The target was a phage integrase N-terminal SAM-like domain-containing protein from bacteria.

Target sequence: MYGKKLFEQVKDKIRVKHYSINTEKTYAHWIYHYVLFHNKKHPKDMGKPEIEAFLTSLAKQSMAATTQNQALNAIMFLYNDILGISMKEANRNHTERR

Starting antibody Fv, numbered sequentially along each chain: VH: QVQLQESGPGLVKPSETLSLTCTVSGGSISELFSFWGWIRQPPGKGLEWIGSIFYGGTTYYNPSLKSRVTISVDTSKNQFSLKMNSMTAADTAVYYCARIEPIFDESGGSRMTEYFDYWGQGTLVTVSS VL: QSALTQPPSVSGAPGQRVAISCTGSSANVENLGKMHWYQQLPRTAPKLLIYGGSNRASGVPDRFSGSQSGTSASLVITGLQPEDEADYFCQSSLVNAPLIVFGTGTKVTVL

Predicted structure:
Amino acid sequence: MYGKKLFEQVKDKIRVKHYSINTEKTYAHWIYHYVLFHNKKHPKDMGKPEIEAFLTSLAKQSMAATTQNQALNAIMFLYNDILGISMKEANRNHTERR
Amino acid sequence: QVQLQESGPGLVKPSETLSLTCTVSGGSISELFSFWGWIRQPPGKGLEWIGSIFYGGTTYYNPSLKSRVTISVDTSKNQFSLKMNSMTAADTAVYYCARIEPIFDESGGSRMTEYFDYWGQGTLVTVSS
Amino acid sequence: QSALTQPPSVSGAPGQRVAISCTGSSANVENLGKMHWYQQLPRTAPKLLIYGGSNRASGVPDRFSGSQSGTSASLVITGLQPEDEADYFCQSSLVNAPLIVFGTGTKVTVL
Repeated sequence: MYGKKLFEQVKDKIRVKHYSINTEKTYAHWIYHYVLFHNKKHPKDMGKPEIEAFLTSLAKQSMAATTQNQALNAIMFLYNDILGISMKEANRNHTERR
Repeated sequence: QVQLQESGPGLVKPSETLSLTCTVSGGSISELFSFWGWIRQPPGKGLEWIGSIFYGGTTYYNPSLKSRVTISVDTSKNQFSLKMNSMTAADTAVYYCARIEPIFDESGGSRMTEYFDYWGQGTLVTVSS
Repeated sequence: QSALTQPPSVSGAPGQRVAISCTGSSANVENLGKMHWYQQLPRTAPKLLIYGGSNRASGVPDRFSGSQSGTSASLVITGLQPEDEADYFCQSSLVNAPLIVFGTGTKVTVL
């Protein structure tokens, strides 16, 4: 029927949480690239397999552990704070140094 | 209200490099999730997307133009720029800058798509000896 | 050739209904996303009319409507007015890459 703008919800929540400018830009960057990696699927139609595949792709690109944790934190914010979906198992595979 | 304005030379010689700048006002080039694009239109013809840039520097280019196009951003001036090498008469066109916005349809199975919500007024670039 | 095909022109008398089609090629059918529509008045920049298949941009009269089924989309203008005489472009982006495609363009003539 009509669309809610996911990205407006993210911007509004970031504003309410008073995140630093760098955190805001980092979260927007990783949320967008997570969607792009999965052929622009809506995050509500994705879950743990898609999160793990994306983070695994970052590890295969030899990205630093701190960068992988930034991506994980952005995606956890997206699911927990915007979509209201818990993603406990995704944390286990990607909090360790590569 | 976001406004965009192109600036640069109206005349370019064959084989030389076109350099255009787009100045953004009424909004920030660093707006989350927005990115910025260049589009051209030869006189009397259709629109051709040249390329786009995110604030962080990630770029996407039309494959037919990729070898000779560079798009960059200068956040301190709230500007983004186009360079296009090896200009020919076929490159004579009105060049537009625009803001690109992503959107989801909220129905199940939806996918993100991108559209141009604000356009500059355009600048004619003529390639002539 | 463009991935999105539109008729070169359509025409109608004031008050009539015109429709403009935008059709993706079969080679790209699974890779095209939602269609967006732009109006380009003579010697002006394009202006967003419809985004996401059917949503009107701010300030666009409700006599403009869009619909889409798969890679075929339609822009309909009802109650055609002289100021609607313009070029109309559809646009999409690929779902597997952030690449932008414009339609071939349609000139609407008001008789």

All structures and binding effects described here were computed, not measured, and may be mistaken.

The first step combined H:S110T, H:E114W and L:Y51Q (H: and L: mark the antibody's heavy and light chains, and unprefixed residues are the target's). In CDR-H3, H:Ser110 had shared a backbone hydrogen bond with His42, while H:Glu114 had formed a hydrogen bond to Tyr32 and a salt bridge to Lys40. The framework residue L:Tyr51 had grazed Lys5. The variant scored far below the starting design, which remained the baseline. It could not be placed reliably on the target, though exchanging a lysine's acidic partner for a bulky, neutral ring was a plausible cause.

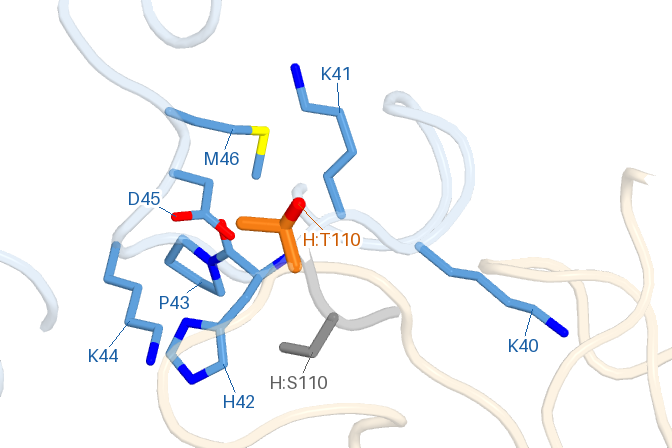
H:S110T is overlaid on the earlier pose near Lys40 to Met46, with the old side chain gray, the new one orange and target residues blue. Here and below, any dashes link polar atoms that lie close in one sampled model; the text follows the consensus of the predictions, so the two can differ.

Next came H:E31V, H:R111Q and L:L94M. H:Glu31 in CDR-H1 had formed a salt bridge with Lys11. H:Arg111 had bonded to the Asn39 backbone and lain against Lys40, and L:Leu94 in CDR-L3 had made a backbone hydrogen bond to Lys40. The set was predicted to be harmless but offered no gain, and was not kept. Glutamine and methionine preserved their predecessors' contacts. Valine merely brushed Lys11, suggesting that this salt bridge was dispensable.

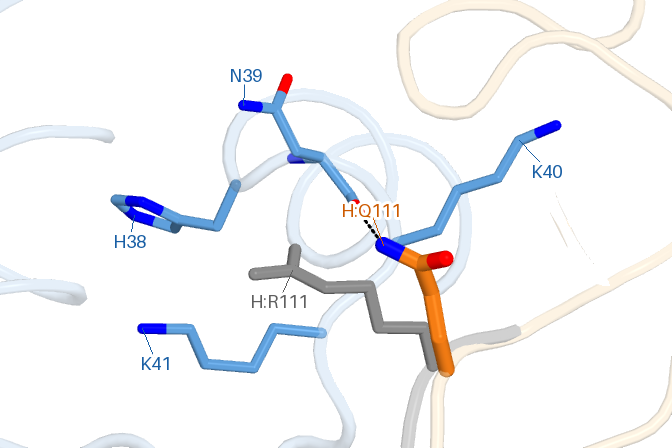
H:R111Q is shown with His38, Asn39, Lys40 and Lys41.

The third step made H:F33W, H:I103Q and H:E106D. H:Phe33 in CDR-H1 had nestled among Phe7, Val10, Lys11, Ala28 and Ile31 on the target's helices. In CDR-H3, H:Ile103 had touched Lys5, and H:Glu106 had met Gly3, Lys4 and Lys44. This variant scored below the baseline. Tryptophan gained a hydrogen bond to Glu24 but lost Ile31, perhaps fitting the hydrophobic patch less well. Glutamine still touched Lys5, while aspartate contacted only Tyr2.

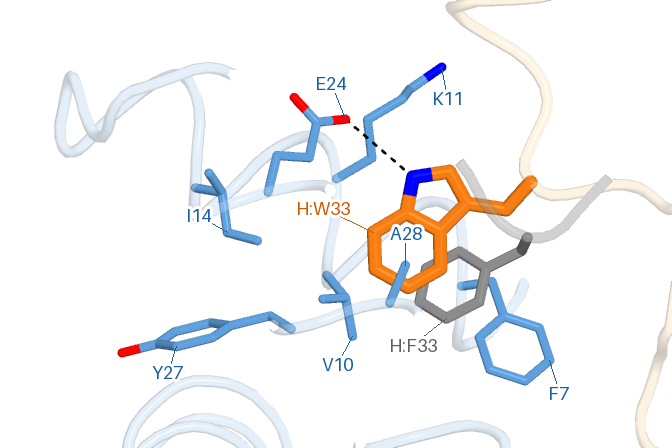
H:F33W is shown with Phe7, Val10, Lys11, Glu24 and Ala28.

H:F33Q, H:F104W and H:G109R followed. Alongside the H:Phe33 patch, H:Phe104 in CDR-H3 had filled a site formed by Leu6, Phe7, Val35, Lys41, His42 and Pro43, and H:Gly109 had made a backbone hydrogen bond to Asp45. The combination was predicted to be harmful. Glutamine lost Val10, Ala28 and Ile31, tryptophan lost Phe7 and Pro43, and arginine only skimmed Asp45. New hydrogen bonds to Glu24 and the Lys40 backbone apparently did not repay these losses.

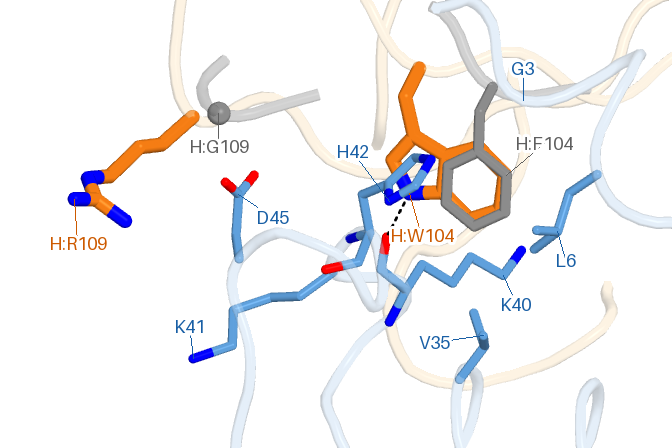
H:F104W and H:G109R are shown with Leu6, Val35, Lys40, Lys41, His42 and Asp45.

Step five paired H:E114L, at the partner of Tyr32 and Lys40, with L:V95Y, where valine had lightly touched Asn39 and Lys40. The pair scored far below the baseline. Leucine made no lasting contact, whereas tyrosine touched the target much as valine had. Loss of the glutamate's polar bonds was therefore the likelier explanation.

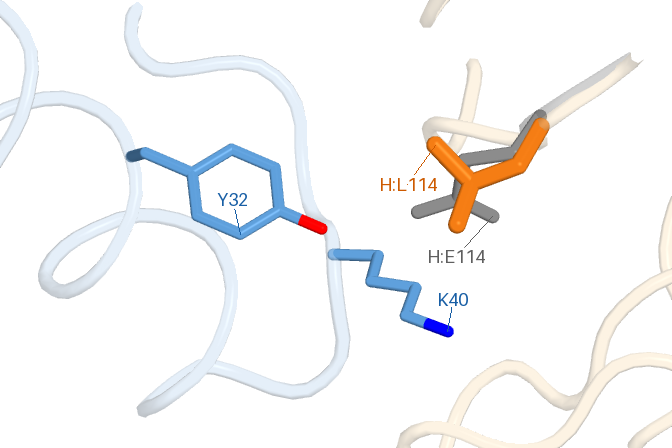
H:E114L is shown with Tyr32 and Lys40.

In H:L32N and H:Y60I, the CDR-H1 leucine had rested against Lys11, Glu24, Lys25 and Ala28, and the CDR-H2 tyrosine against Leu36. The prediction was that the pair would be harmful. Asparagine fell out of contact, isoleucine shifted to Tyr32, and the neighbouring salt bridge to Lys11 disappeared. Lysine and glutamate have nonpolar stems, which leucine probably covered better than a short amide could.

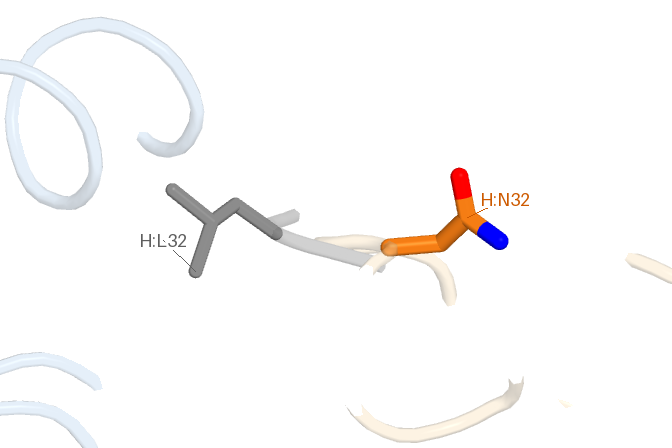
H:L32N is shown with the old binder overlaid on the new pose and no target residue near enough to draw.

H:E106W and H:E114T then changed two CDR-H3 glutamates, one beside Gly3, Lys4 and Lys44 and the other bonded to Tyr32 and Lys40. The result scored far below the baseline. No dependable pose emerged to explain why, but removing two negative charges facing a lysine-rich surface may have contributed.

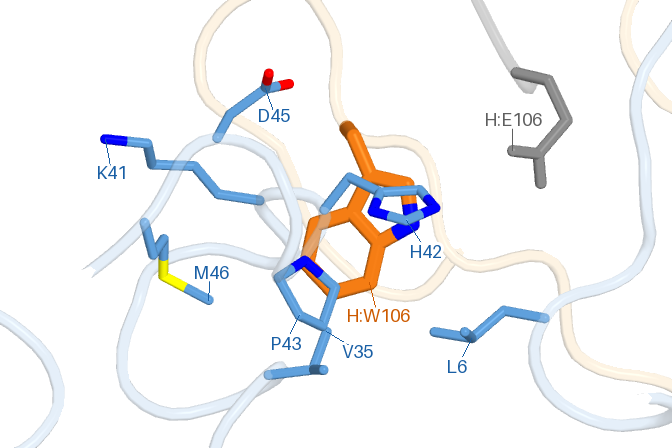
H:E106W is overlaid on the earlier pose with Leu6, Val35, Lys41, His42, Pro43 and Asp45.

Step eight made H:Y55Q and H:G57R in CDR-H2. The tyrosine had leaned on Lys25 and hydrogen-bonded to it, while the glycine had no stable contact. These replacements were predicted to be helpful, and both entered the baseline. Glutamine bonded to the Lys25 backbone, arginine lay against His29, and L:Ser93 gained a hydrogen bond to Lys40. The long arginine plausibly reached unused surface, although neither replacement was tested alone.

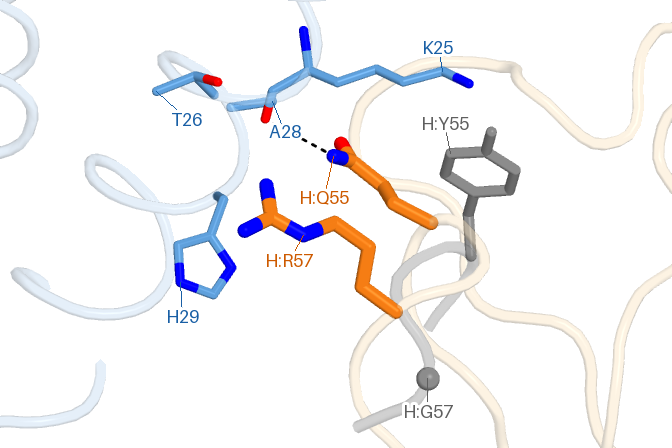
H:Y55Q and H:G57R are shown with Lys25, Thr26, Ala28 and His29.

The updated baseline received H:L32K, H:E114D and L:N55M. The leucine had covered Lys11, Glu24, Lys25 and Ala28, the glutamate had held Tyr32 and Lys40, and the CDR-L2 asparagine had made no persistent contact. The set was predicted to be very harmful. Lysine gained Ile21 but lost Lys11 and Ala28, and methionine just reached Tyr2. Aspartate kept the salt bridge but missed Tyr32, hinting that reach mattered as well as charge, though a new positive charge near Lys25 could also have hurt.

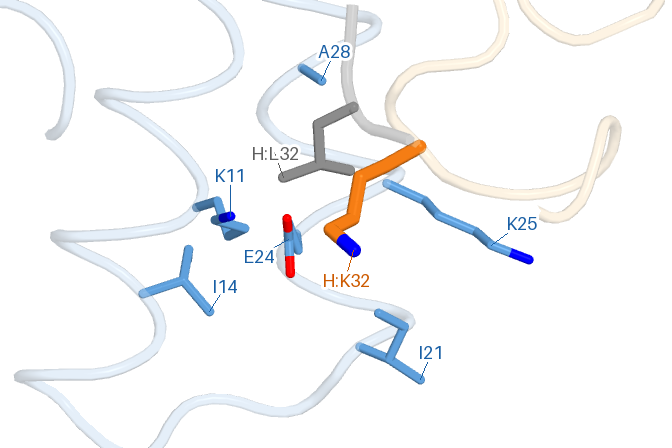
H:L32K is shown with Lys11, Ile21, Glu24, Lys25 and Ala28.

H:F104Y, H:S110N and L:P98L came next. In this baseline, the phenylalanine had contacted Leu6, Phe7, Val35, His42 and Pro43, the serine had grazed Lys40 to His42, and the CDR-L3 proline had sat against Leu36. The variant scored below the baseline. Tyrosine bonded to the Lys41 backbone and asparagine to the His42 backbone, but tyrosine lost Phe7 and leucine met Leu36 only loosely. Once more, added hydrogen bonds seemed not to offset poorer hydrophobic fit.

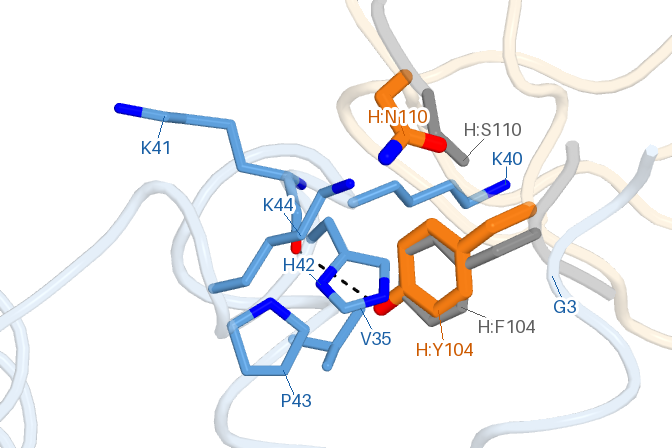
H:F104Y and H:S110N are shown with Gly3, Val35 and Lys40 to Lys44.

Step eleven introduced H:T58L, H:Y60Q and H:F104T. In CDR-H2, the threonine had brushed His29 and His33 and the tyrosine had hydrogen-bonded to His33, while H:Phe104 had occupied its usual site. The score fell far below that of the baseline. Leucine met Tyr32 and His33, and glutamine traded the His33 bond for contact with Leu36. The new threonine retained only Leu6 and His42, probably leaving the site underfilled.

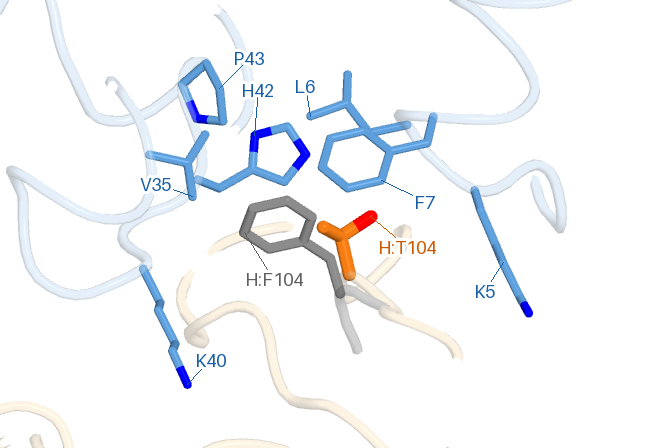
H:F104T is shown with Leu6, Phe7, Val35, His42 and Pro43.

H:I103K and L:A97Y altered an isoleucine that had just touched Phe7 and a CDR-L3 alanine whose backbone had bonded to Lys40. Together they were predicted to be harmful. Tyrosine kept the bond, and lysine made no lasting contact. Repulsion from the target's nearby lysines was possible, but the small contact changes gave no clear explanation.

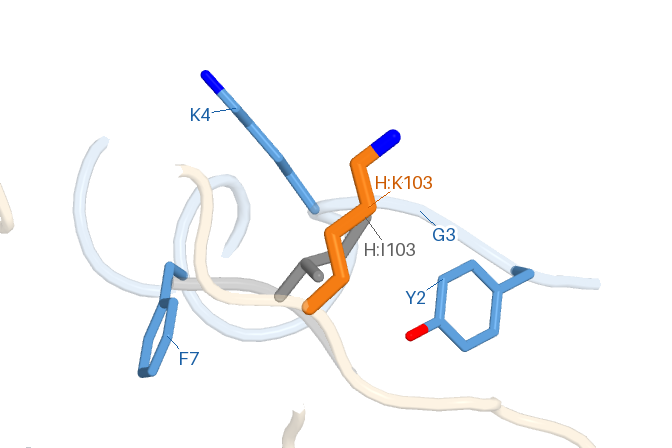
H:I103K is shown with Tyr2, Gly3, Lys4 and Phe7.

The following step combined H:S34T, H:F35L and L:A97V. In CDR-H1, the serine had no regular contact and the phenylalanine had rested on Tyr32, while the alanine had bonded to Lys40. This variant scored above the baseline and took its place. Threonine stayed clear of the target, leucine kept Tyr32, and valine only grazed Lys40, so direct contacts did not explain the gain. Neighbours may have settled more favorably, since H:Phe54 now met Ala28, H:Tyr60 met Leu36 and H:Glu101 met Lys4.

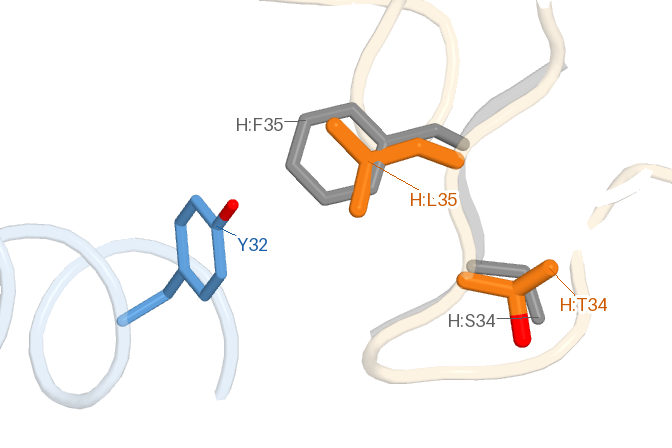
H:F35L and H:S34T are shown with Tyr32.

H:E31N, H:G108Y and H:S110L were applied to that design. The glutamate had paired with Lys11, the CDR-H3 glycine had skimmed Lys44, and the serine had shared a backbone bond with His42. The predicted effect was very harmful. Asparagine still bonded to Lys11, but tyrosine found no partner, leucine lost the His42 bond, and a salt bridge between H:Glu101 and Lys4 vanished. Since valine had been tolerated at H:31, distortion of CDR-H3 by bulky side chains seemed the likelier cause.

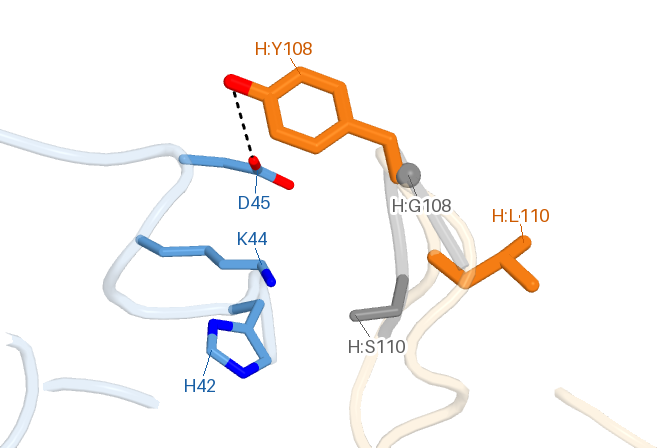
H:S110L and H:G108Y are shown with His42, Lys44 and Asp45.

With H:Y60F and L:V97S, the changes fell on a tyrosine that had bonded to His33 and touched Leu36, and a valine at the edge of Lys40. The pair was predicted to be harmless, scoring about level with the baseline, and was not adopted. Phenylalanine lay against Tyr32 and Leu36, serine restored the backbone bond to Lys40, and H:Thr58 bonded to His33. The ring at H:60 appeared to matter more than its hydroxyl.

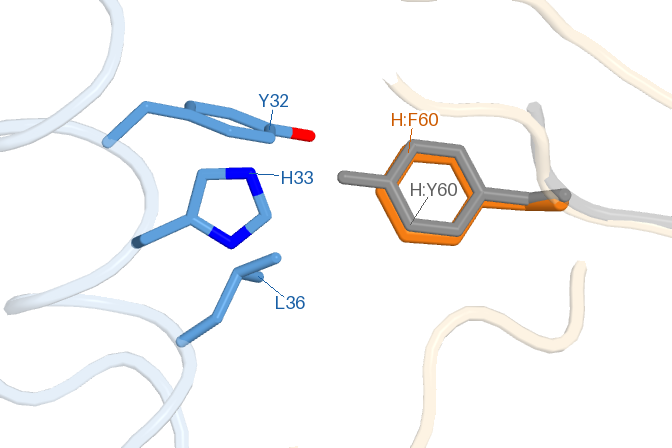
H:Y60F is shown with Tyr32, His33 and Leu36.

H:F33V and H:D105G changed a phenylalanine that had spanned Phe7, Val10, Lys11, Ala28, Ile31 and Tyr32, and a CDR-H3 aspartate that had bonded to Tyr2. They scored below the baseline. Valine reached only Phe7, glycine lost Tyr2, and H:Glu101 parted from Lys4. Both new residues were probably too small to maintain the interface.

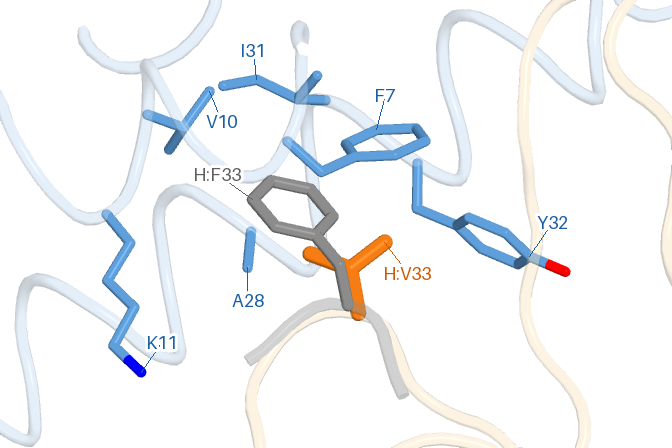
H:F33V is shown with Phe7, Val10, Lys11, Ala28, Ile31 and Tyr32.

The best design came from step thirteen. It carried H:S34T, H:F35L, H:Y55Q, H:G57R and L:A97V, and scored above the start with a confidently predicted interface.

Its sequence: VH: QVQLQESGPGLVKPSETLSLTCTVSGGSISELFTLWGWIRQPPGKGLEWIGSIFQGRTTYYNPSLKSRVTISVDTSKNQFSLKMNSMTAADTAVYYCARIEPIFDESGGSRMTEYFDYWGQGTLVTVSS VL: QSALTQPPSVSGAPGQRVAISCTGSSANVENLGKMHWYQQLPRTAPKLLIYGGSNRASGVPDRFSGSQSGTSASLVITGLQPEDEADYFCQSSLVNVPLIVFGTGTKVTVL

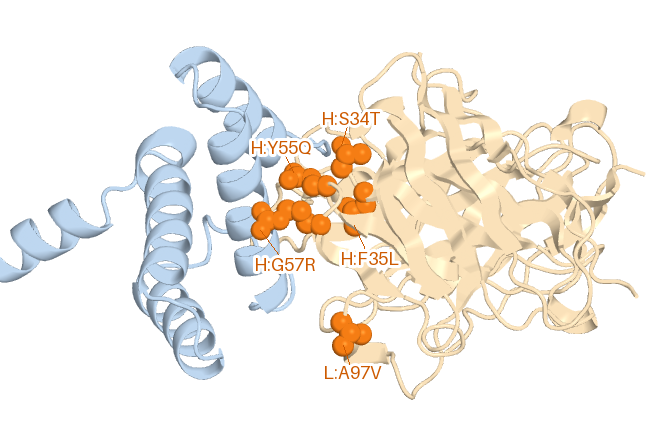
The whole final complex is shown with the target pale blue, the binder pale orange and side chains that differ from the start as orange spheres.

Overall, the predictions favored phenylalanine at H:33 and H:104, filling the hydrophobic sites on either side of Phe7, and glutamate at H:114, paired with Lys40. Every variant that replaced one of these scored lower, although each also carried other changes. They likewise favored leucine at H:32, an aromatic ring at H:60 near Leu36, and small residues at H:108 to H:110, where the backbone bonded to His42 and Asp45. H:Met112, which touched Phe7, Tyr32, Val35 and Lys40, was never varied. Predicted gains came from changes around this core, including arginine at H:57 against His29 and leucine at H:35 against Tyr32. The changes to avoid appeared to be resizing the two phenylalanines, trading their packing for hydrogen bonds, shortening or neutralizing H:Glu114, crowding the CDR-H3 turn, and placing lysine near the target's own lysines.